The target is a phosphoribosylglycinamide synthetase N-terminal domain-containing protein from a Candidatus Poseidoniales archaeon, and the sequence used may represent a single domain. The site is an exposed β-strand edge flanked by helices and loops, and the starting design is an 88-residue minibinder.

Target sequence: MAGMTVLVVGGGGREHALCLGLASSKSVGEIHCAPGNAGTAEIATNHSFSQVSDLVHLAFQLQVDFVVAGPEAPLCEGSV

Starting binder sequence: PPKRRRIRMKIILGDDSGNIFVVEIEFVSVDGPATRTLTLSDGRTFTVTVPFLEDTNRVIPVFIFEDEDDSDLTLNLFNEIEIEEELQ

This is the structural model for those sequences.
Amino acid sequence: MAGMTVLVVGGGGREHALCLGLASSKSVGEIHCAPGNAGTAEIATNHSFSQVSDLVHLAFQLQVDFVVAGPEAPLCEGSV
Amino acid sequence: PPKRRRIRMKIILGDDSGNIFVVEIEFVSVDGPATRTLTLSDGRTFTVTVPFLEDTNRVIPVFIFEDEDDSDLTLNLFNEIEIEEELQ
């Protein structure tokens, strides 16, 4: 296994810092961010979305190993 | 029914003073969000909540990280994260 695939949800400076940390990790091979920002685009692949179900579909489509989010993120509603 | 997952991870926290904290945590998830409150060596607390996304084929953990008490504590790095599915 070359490394894990991770999705970071958010578009602020905190998410940029998380992507930087993940990029230095030996356990992480791919980093995706939604929506991300210009900083994360240099480290990860940014994705746009309109609603929470888009993020859920993205996570499964990319076969991510885990998602990282702050408490204000839509996924944190615990709807699943 | 959702699969049980064993999640083991090391997370690295830092503050503005340059202090580094490595926290090892383990969850055994069954049916919903699991929450852990960890006390750092300097007495500050850090909370991790791990809900799951599910479809017919997979269960994906979501790590929700909160900044507690307006602290300068910042999550800097996920390192050495291992996720295993357990048979039911």

All structures and binding effects described here are computed predictions, not measurements. Initially, binder residues 61–65 pair through their backbone with target Val67 and Ala69, while nearby side chains cover target Phe60 and Phe66. A script chooses the changes, all in the binder, and each trial is built on and compared with the reference, the best design up to that point.

Trial 1 combines p.Ile60Glu and p.Asn79Gln. Binder Ile60 rests against target Ala59, Phe60, Val64 and Phe66, while Asn79 grazes target Ser25. The mutant is predicted to bind far less avidly than the reference, and no reliable pose emerges. Burying a carboxylate in this hydrophobic patch is the likeliest cost.

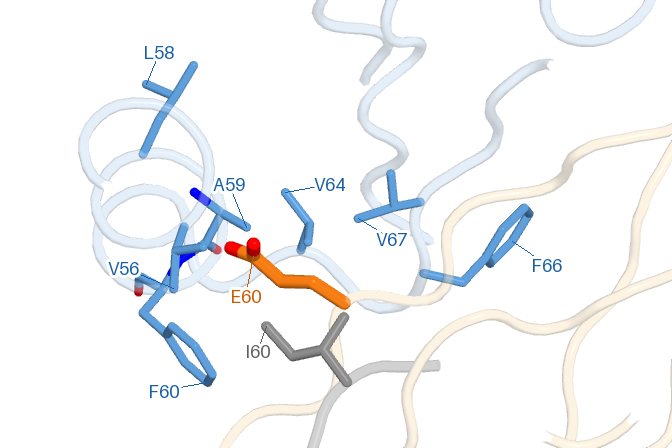
The p.Ile60Glu variant overlaid on the earlier pose near target Phe60, Val64 and Phe66, with the old side chain gray, the new one orange and target residues blue. Each close-up shows one of several predicted models, with close polar atoms joined by dashes; the text counts only contacts that most of the models share.

Trial 2 makes p.Phe52Ile, p.Ile60Leu and p.Leu75Gln. Binder Phe52 brushes target Val80, Ile60 occupies the same hydrophobic patch, and Leu75 meets target Leu18. The model estimates that these changes diminish binding, and it cannot place the binder with confidence. Leucine lacks the β-branching that suits a strand, and glutamine makes a nonpolar contact polar; either could contribute.

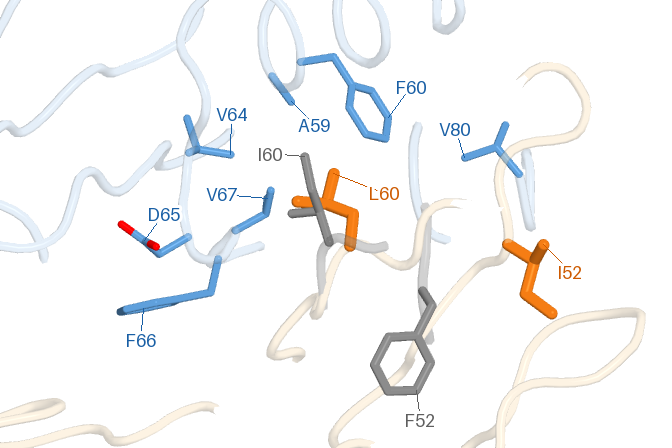
Changes p.Ile60Leu and p.Phe52Ile with target Phe60, Phe66 and Val80.

Trial 3 introduces p.Ile25Pro, p.Thr37Val, p.Ile60Val and p.Asn79Pro. Binder positions 25 and 37 have no stable target contact, whereas Ile60 sits in its patch and Asn79 skims target Ser25. Against the reference, predicted binding is stronger, and all four changes are carried forward. The pose shifts, bringing Val60 and Pro79 against target Phe66 and binder Thr56 against target Phe60. Binder Arg58 leaves target Phe60, Leu75 leaves target Leu18, and Asp67 loses its salt bridge to target Arg14. Retained β-branching and new nonpolar cover for target Phe66 may help, but no change is isolated.

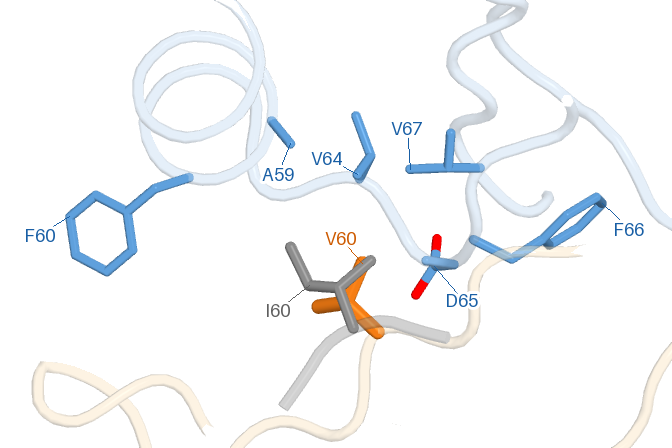
Change p.Ile60Val with target Phe60, Val64 and Phe66.

Trial 4 tests p.Phe63Tyr, p.Ile64Ala, p.Phe65Tyr and p.Leu75Val. Binder Phe63 and Phe65 share in the strand pairing and touch target Phe66 and Val68, respectively. Ile64 contacts target Cys76, and Leu75 now has no steady partner. This sequence is expected to bind far more loosely, with no dependable pose. Added hydroxyls and a shortened side chain may together disturb the paired segment.

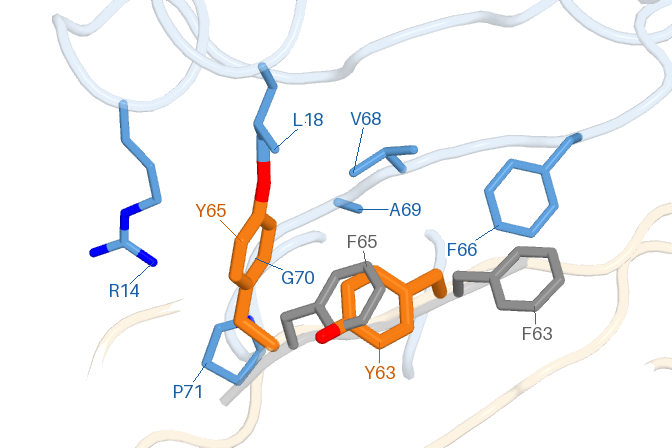
Changes p.Phe65Tyr and p.Phe63Tyr with target Phe66, Val68 and Ala69.

Trial 5 pairs p.Asp67Trp with p.Pro79Phe. Binder Asp67 only skims target Arg14, and Pro79 lies on target Phe66. The mutant is predicted to bind about as well as the reference, which is retained. In a shifted pose, Trp67 leans on target Arg14, while Phe79 touches target Leu22 and forms a backbone hydrogen bond with target Ser25. The new contacts may simply offset those given up, including the one between position 79 and target Phe66.

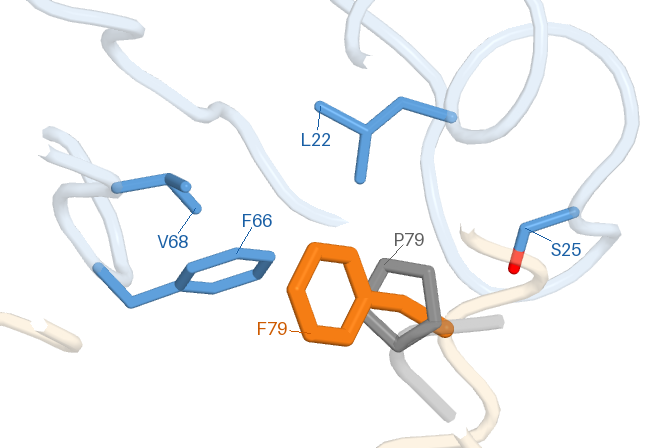
Change p.Pro79Phe with target Leu22, Ser25 and Phe66.

Trial 6 comprises p.Leu75Lys, p.Ile81Thr and p.Glu86Asp. None of these binder positions touches the target consistently. The model estimates sharply diminished binding and finds no trustworthy pose. The contacts do not explain this, although losing two hydrophobic side chains might unsettle the binder's own fold.

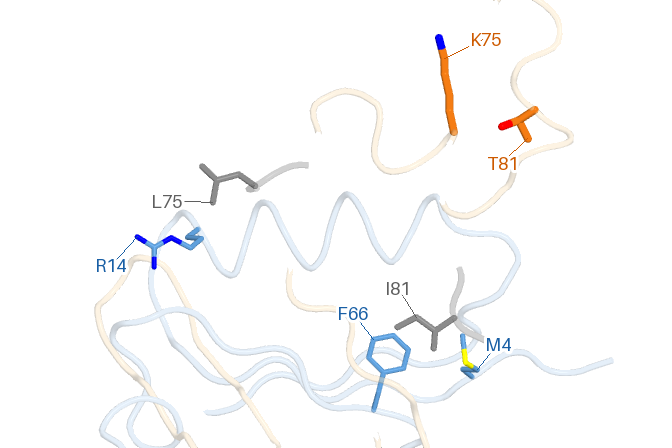
The variant with p.Leu75Lys and p.Ile81Thr overlaid on the earlier pose near target Met4, Arg14 and Phe66.

Trial 7 makes p.Arg58Glu and p.Glu66Trp. Binder Arg58 lies along target Gln63 and hydrogen-bonds to the backbone of target Gln63 and Val64, while Glu66 contacts target Pro71. Predicted binding is much weaker than the reference's, and the pose is unresolved. Glutamate cannot replace arginine as a donor to backbone carbonyls, and tryptophan may crowd the target loop.

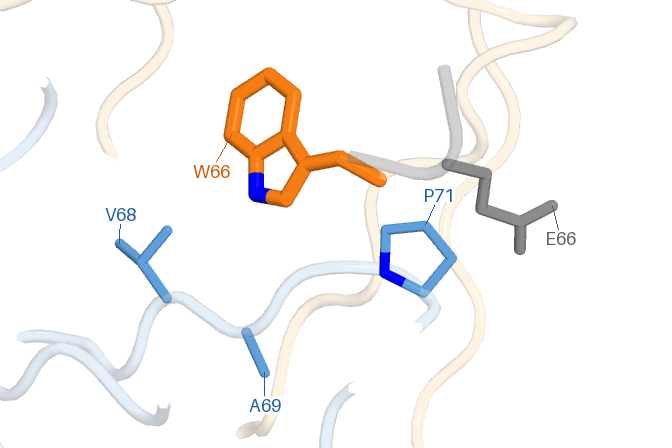
Change p.Glu66Trp with target Ala69 and Pro71.

Trial 8 combines p.Val60Ala, p.Leu75Ile and p.Leu77Met. Of these binder residues, only Val60 has a steady contact, with target Phe66. The sequence is expected to bind far more loosely and has no credible pose. Alanine offers less nonpolar surface and suits a strand less well than valine, though the loop changes may also matter.

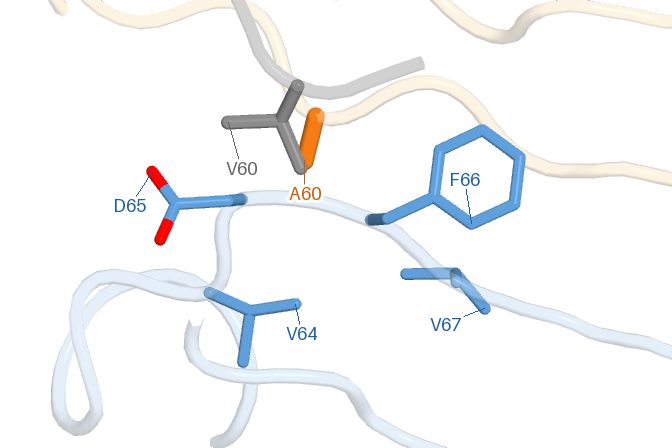
Change p.Val60Ala with target Val64 and Phe66.

Trial 9 introduces p.Pro61Ile and p.Phe63Trp. Both original binder residues touch target Phe66 and pair with the backbone of target Val67, and Phe63 also pairs with target Ala69. The mutant should, by prediction, bind far less avidly, and its placement is uncertain. Replacing the rigid proline and enlarging the aromatic ring may distort the strand pairing.

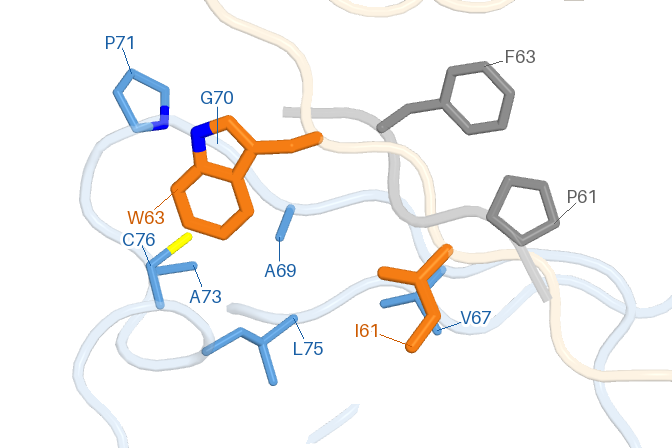
Changes p.Phe63Trp and p.Pro61Ile with target Val67, Ala69 and Cys76.

Trial 10 tests p.Pro61Val, p.Glu66Phe, p.Leu75Asp and p.Leu77Asp. Binder Pro61 contacts target Phe66 and Val67, Glu66 meets target Pro71, and neither leucine has a lasting partner. The model estimates a large loss of binding, without a reliable pose. Both the loss of proline and two new charges in a leucine-rich loop are plausible causes.

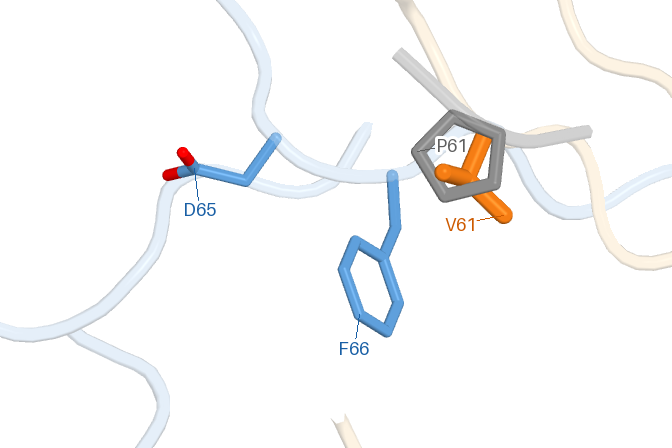
Change p.Pro61Val with target Asp65 and Phe66.

Trial 11 comprises p.Phe63Leu, p.Ile64Leu and p.Pro79Ser. Binder Phe63, in the paired strand, and Pro79 both rest on target Phe66, and Ile64 touches target Cys76. Relative to the reference, computed binding is much weaker, and no pose is well supported. Stripping away an aromatic ring and a proline probably leaves target Phe66 poorly covered.

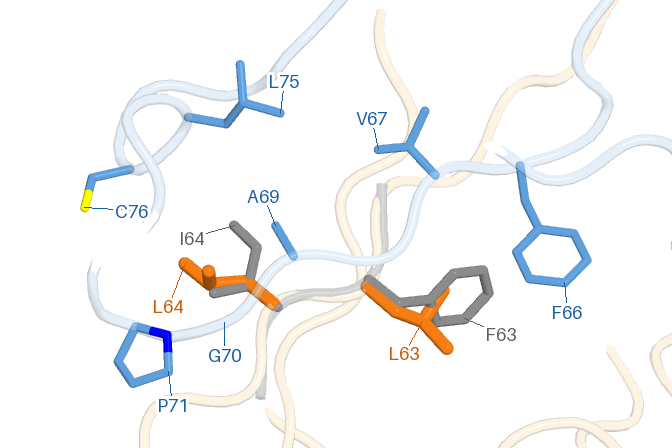
Changes p.Phe63Leu and p.Ile64Leu with target Phe66, Val67 and Cys76.

Trial 12 makes p.Val59Ile, p.Pro61Met, p.Phe65Leu and p.Glu80Asn. Binder Val59 grazes target Asp65, and Glu80 has no steady contact. Pro61 and Phe65 anchor the ends of the pairing, against target Phe66 and Val68, respectively. The sequence is predicted to bind far more loosely and cannot be placed reliably. Altering both ends at once may loosen the paired segment.

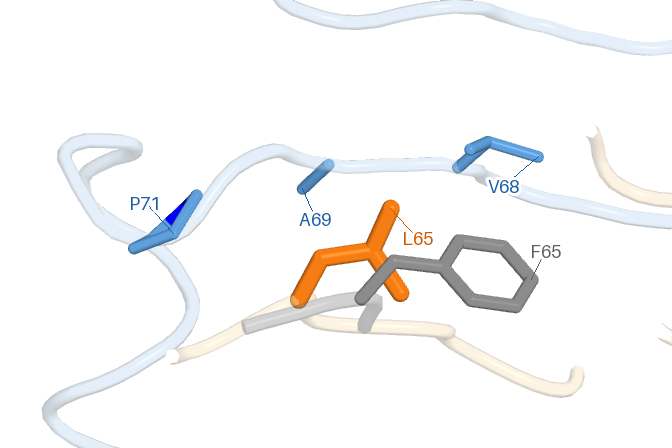
Change p.Phe65Leu with target Val68, Ala69 and Pro71.

Trial 13 pairs p.Pro51Phe with p.Leu53Gly on a neighboring binder strand. Pro51 makes no stable contact, and Leu53 just reaches target Val56. The mutant is expected to bind more avidly and becomes the reference. Phe51 settles against the helical target residues Val56, Phe60 and Leu75, while Gly53 grazes target Phe60. Binder Val60 gains target Phe60 and Val64, and Thr56 loses target Phe60. The ring probably fills an unused hydrophobic surface, perhaps with glycine making room, but the two effects are not separated.

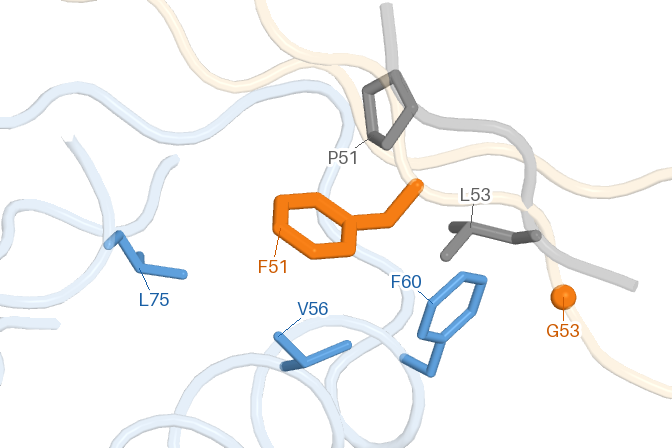
Changes p.Pro51Phe and p.Leu53Gly with target Val56, Phe60 and Leu75.

Trial 14 combines p.Phe65Tyr and p.Pro79Leu. In this reference, the backbone of binder Phe65 hydrogen-bonds to target Arg14, and Pro79 touches target Phe66. The model estimates that the pair diminishes binding. Tyr65 contacts target Leu18 and Val68 and pairs with target Ala69, while Leu79 reaches target Met4 and Phe66. However, the Arg14 bond disappears, as do the contacts of binder Phe51, Glu66 and Leu75 with target Leu75, Pro71 and Gly21, respectively. These losses may outweigh the local gains.

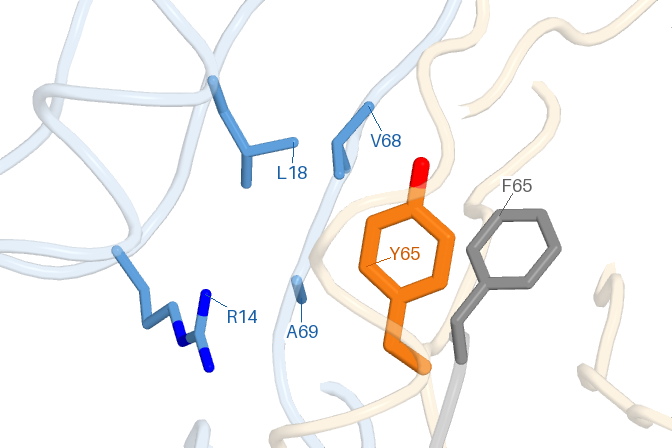
Change p.Phe65Tyr with target Arg14, Leu18 and Val68.

Trial 15 introduces p.Pro61Phe and p.Phe63Val, at the two binder positions that lie on target Phe66 and pair with target Val67. Compared with the reference, predicted binding is much weaker, with no convincing pose. Moving the aromatic ring along the strand apparently cannot reproduce the original fit, suggesting that shape matters beyond hydrophobicity.

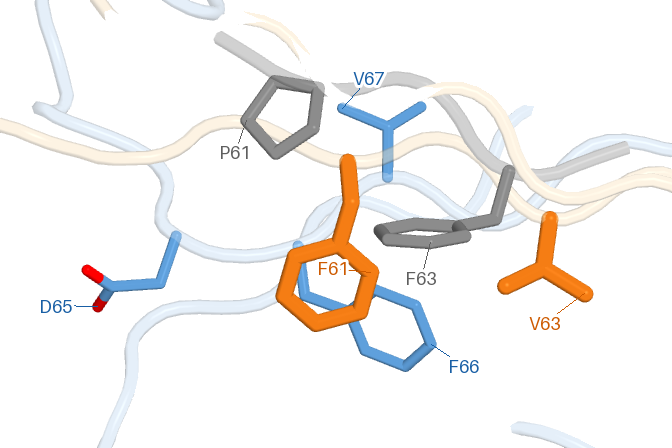
Changes p.Phe63Val and p.Pro61Phe with target Phe66 and Val67.

Trial 16 tests p.Phe51Leu, p.Ile64Pro, p.Glu66Gly and p.Phe78Met. Binder Phe51 covers target Val56, Phe60 and Leu75. Ile64 touches target Cys76, Glu66 touches target Pro71, and Phe78 meets target Met4 and Ser27. The sequence is expected to bind more loosely. The pose shifts: Leu51 no longer reaches target Leu75, Pro64 only brushes target Ala69 and Cys76, Gly66 has no steady contact, and Met78 moves to target Phe66. Thinner packing at several positions is the likely cost, despite some gains elsewhere.

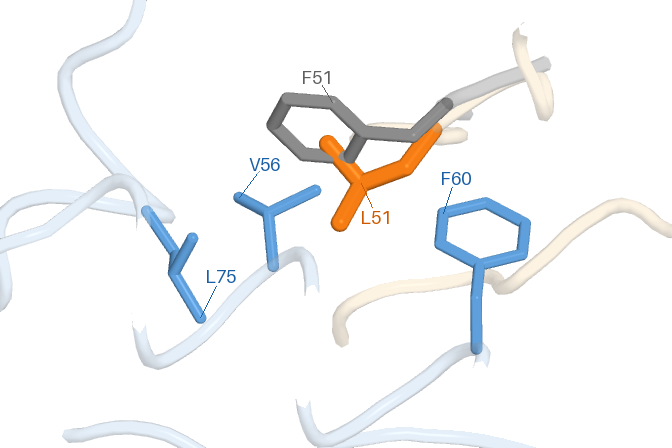
Change p.Phe51Leu with target Val56, Phe60 and Leu75.

Trial 17 comprises p.Phe52Leu, p.Val59Gly, p.Ile64Thr and p.Ser71Val. Binder Phe52 and Val59 graze target Phe60, Ile64 contacts target Cys76, and Ser71 skims target Leu18. The mutant is predicted to bind far less avidly. Leu52 still grazes target Phe60, Gly59 loses contact, Thr64 touches target Ala69 and Cys76, and Val71 meets target Leu18. Elsewhere, binder Phe51, Val60 and Phe78 lose target Phe60, Val64 and Ser27, respectively. Glycine may slacken the strand that presents Val60, though the contacts only partly explain so large a drop.

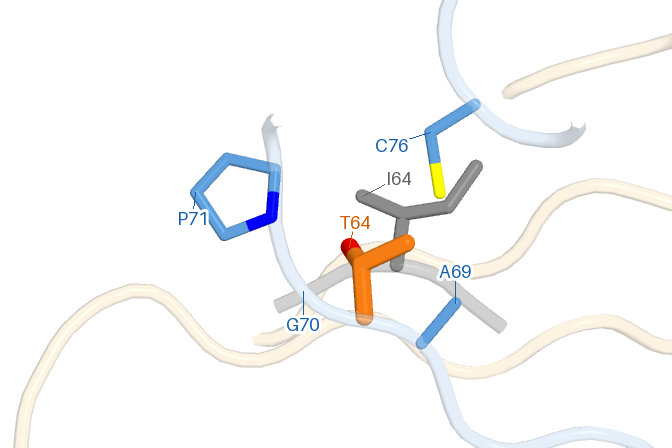
Change p.Ile64Thr with target Ala69, Pro71 and Cys76.

Trial 18 makes p.Pro33Val, p.Asp70Ala and p.Phe78Arg. Binder Pro33 and Asp70 lack steady target contacts, and Phe78 rests on target Met4 and Ser27. The model estimates that the changes boost binding, and all three are kept. Val33 and Ala70 still make no stable contact. Arg78 lies against target Met4, forms a salt bridge with target Asp65 and hydrogen-bonds to the backbone of target Ala2. Binder Leu75 moves from target Gly21 to Phe66, replacing Leu77 there, and the Asn76 backbone bonds to target Ser27. Arginine plausibly helps by adding polar bonds while retaining nonpolar contact, although it is not tested alone.

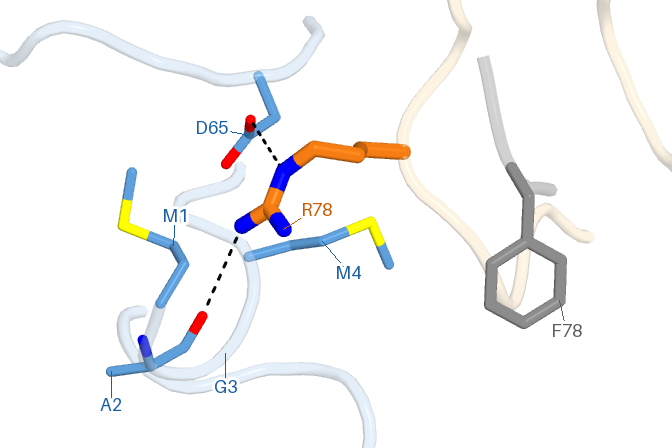
Change p.Phe78Arg with target Ala2, Met4 and Asp65, with the old binder overlaid on the new pose.

The best design accumulates the changes of trials 3, 13 and 18. Its predicted binding is far stronger than that of the starting design, and its interface is modelled with confidence.

Final binder sequence: PPKRRRIRMKIILGDDSGNIFVVEPEFVSVDGVATRVLTLSDGRTFTVTVFFGEDTNRVVPVFIFEDEDASDLTLNLRPEIEIEEELQ

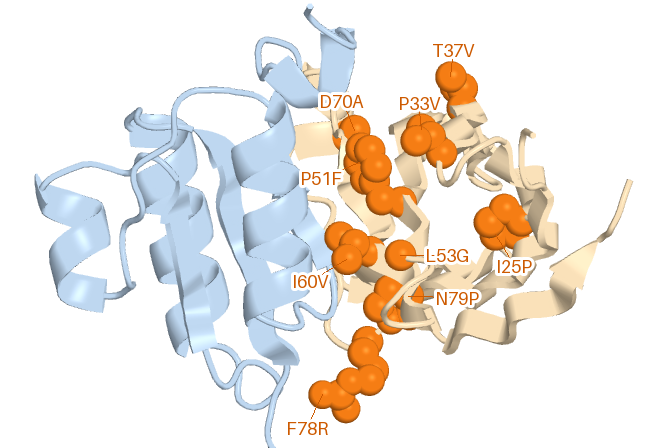
The final complex, with the target pale blue, the binder pale orange and side chains that differ from the start as orange spheres.

For this target, the predictions favor a binder strand paired with target Val67 and Ala69, with binder Pro61 and Phe63 against target Phe66. Every variant altering either position loses its pose, though always alongside other changes. Nonpolar Val62 and Ile64 extend the contact to target Leu75 and Cys76, and Phe65 and Glu66 reach target Arg14 and Pro71.

The hydrophobic surface around target Phe60 appears to prefer an aromatic ring at binder position 51 and a β-branched nonpolar residue at 60. At the polar rim, arginines are favored: binder Arg58 for the backbone of target Val64, and Arg78 for target Asp65 and the Ala2 backbone. The predictions argue against acidic residues at binder positions 58 and 60, alanine at 60, glycine at 59, polar replacements for Leu75 and remodelling of the paired segment. These preferences are inferred from combined changes and await experimental testing.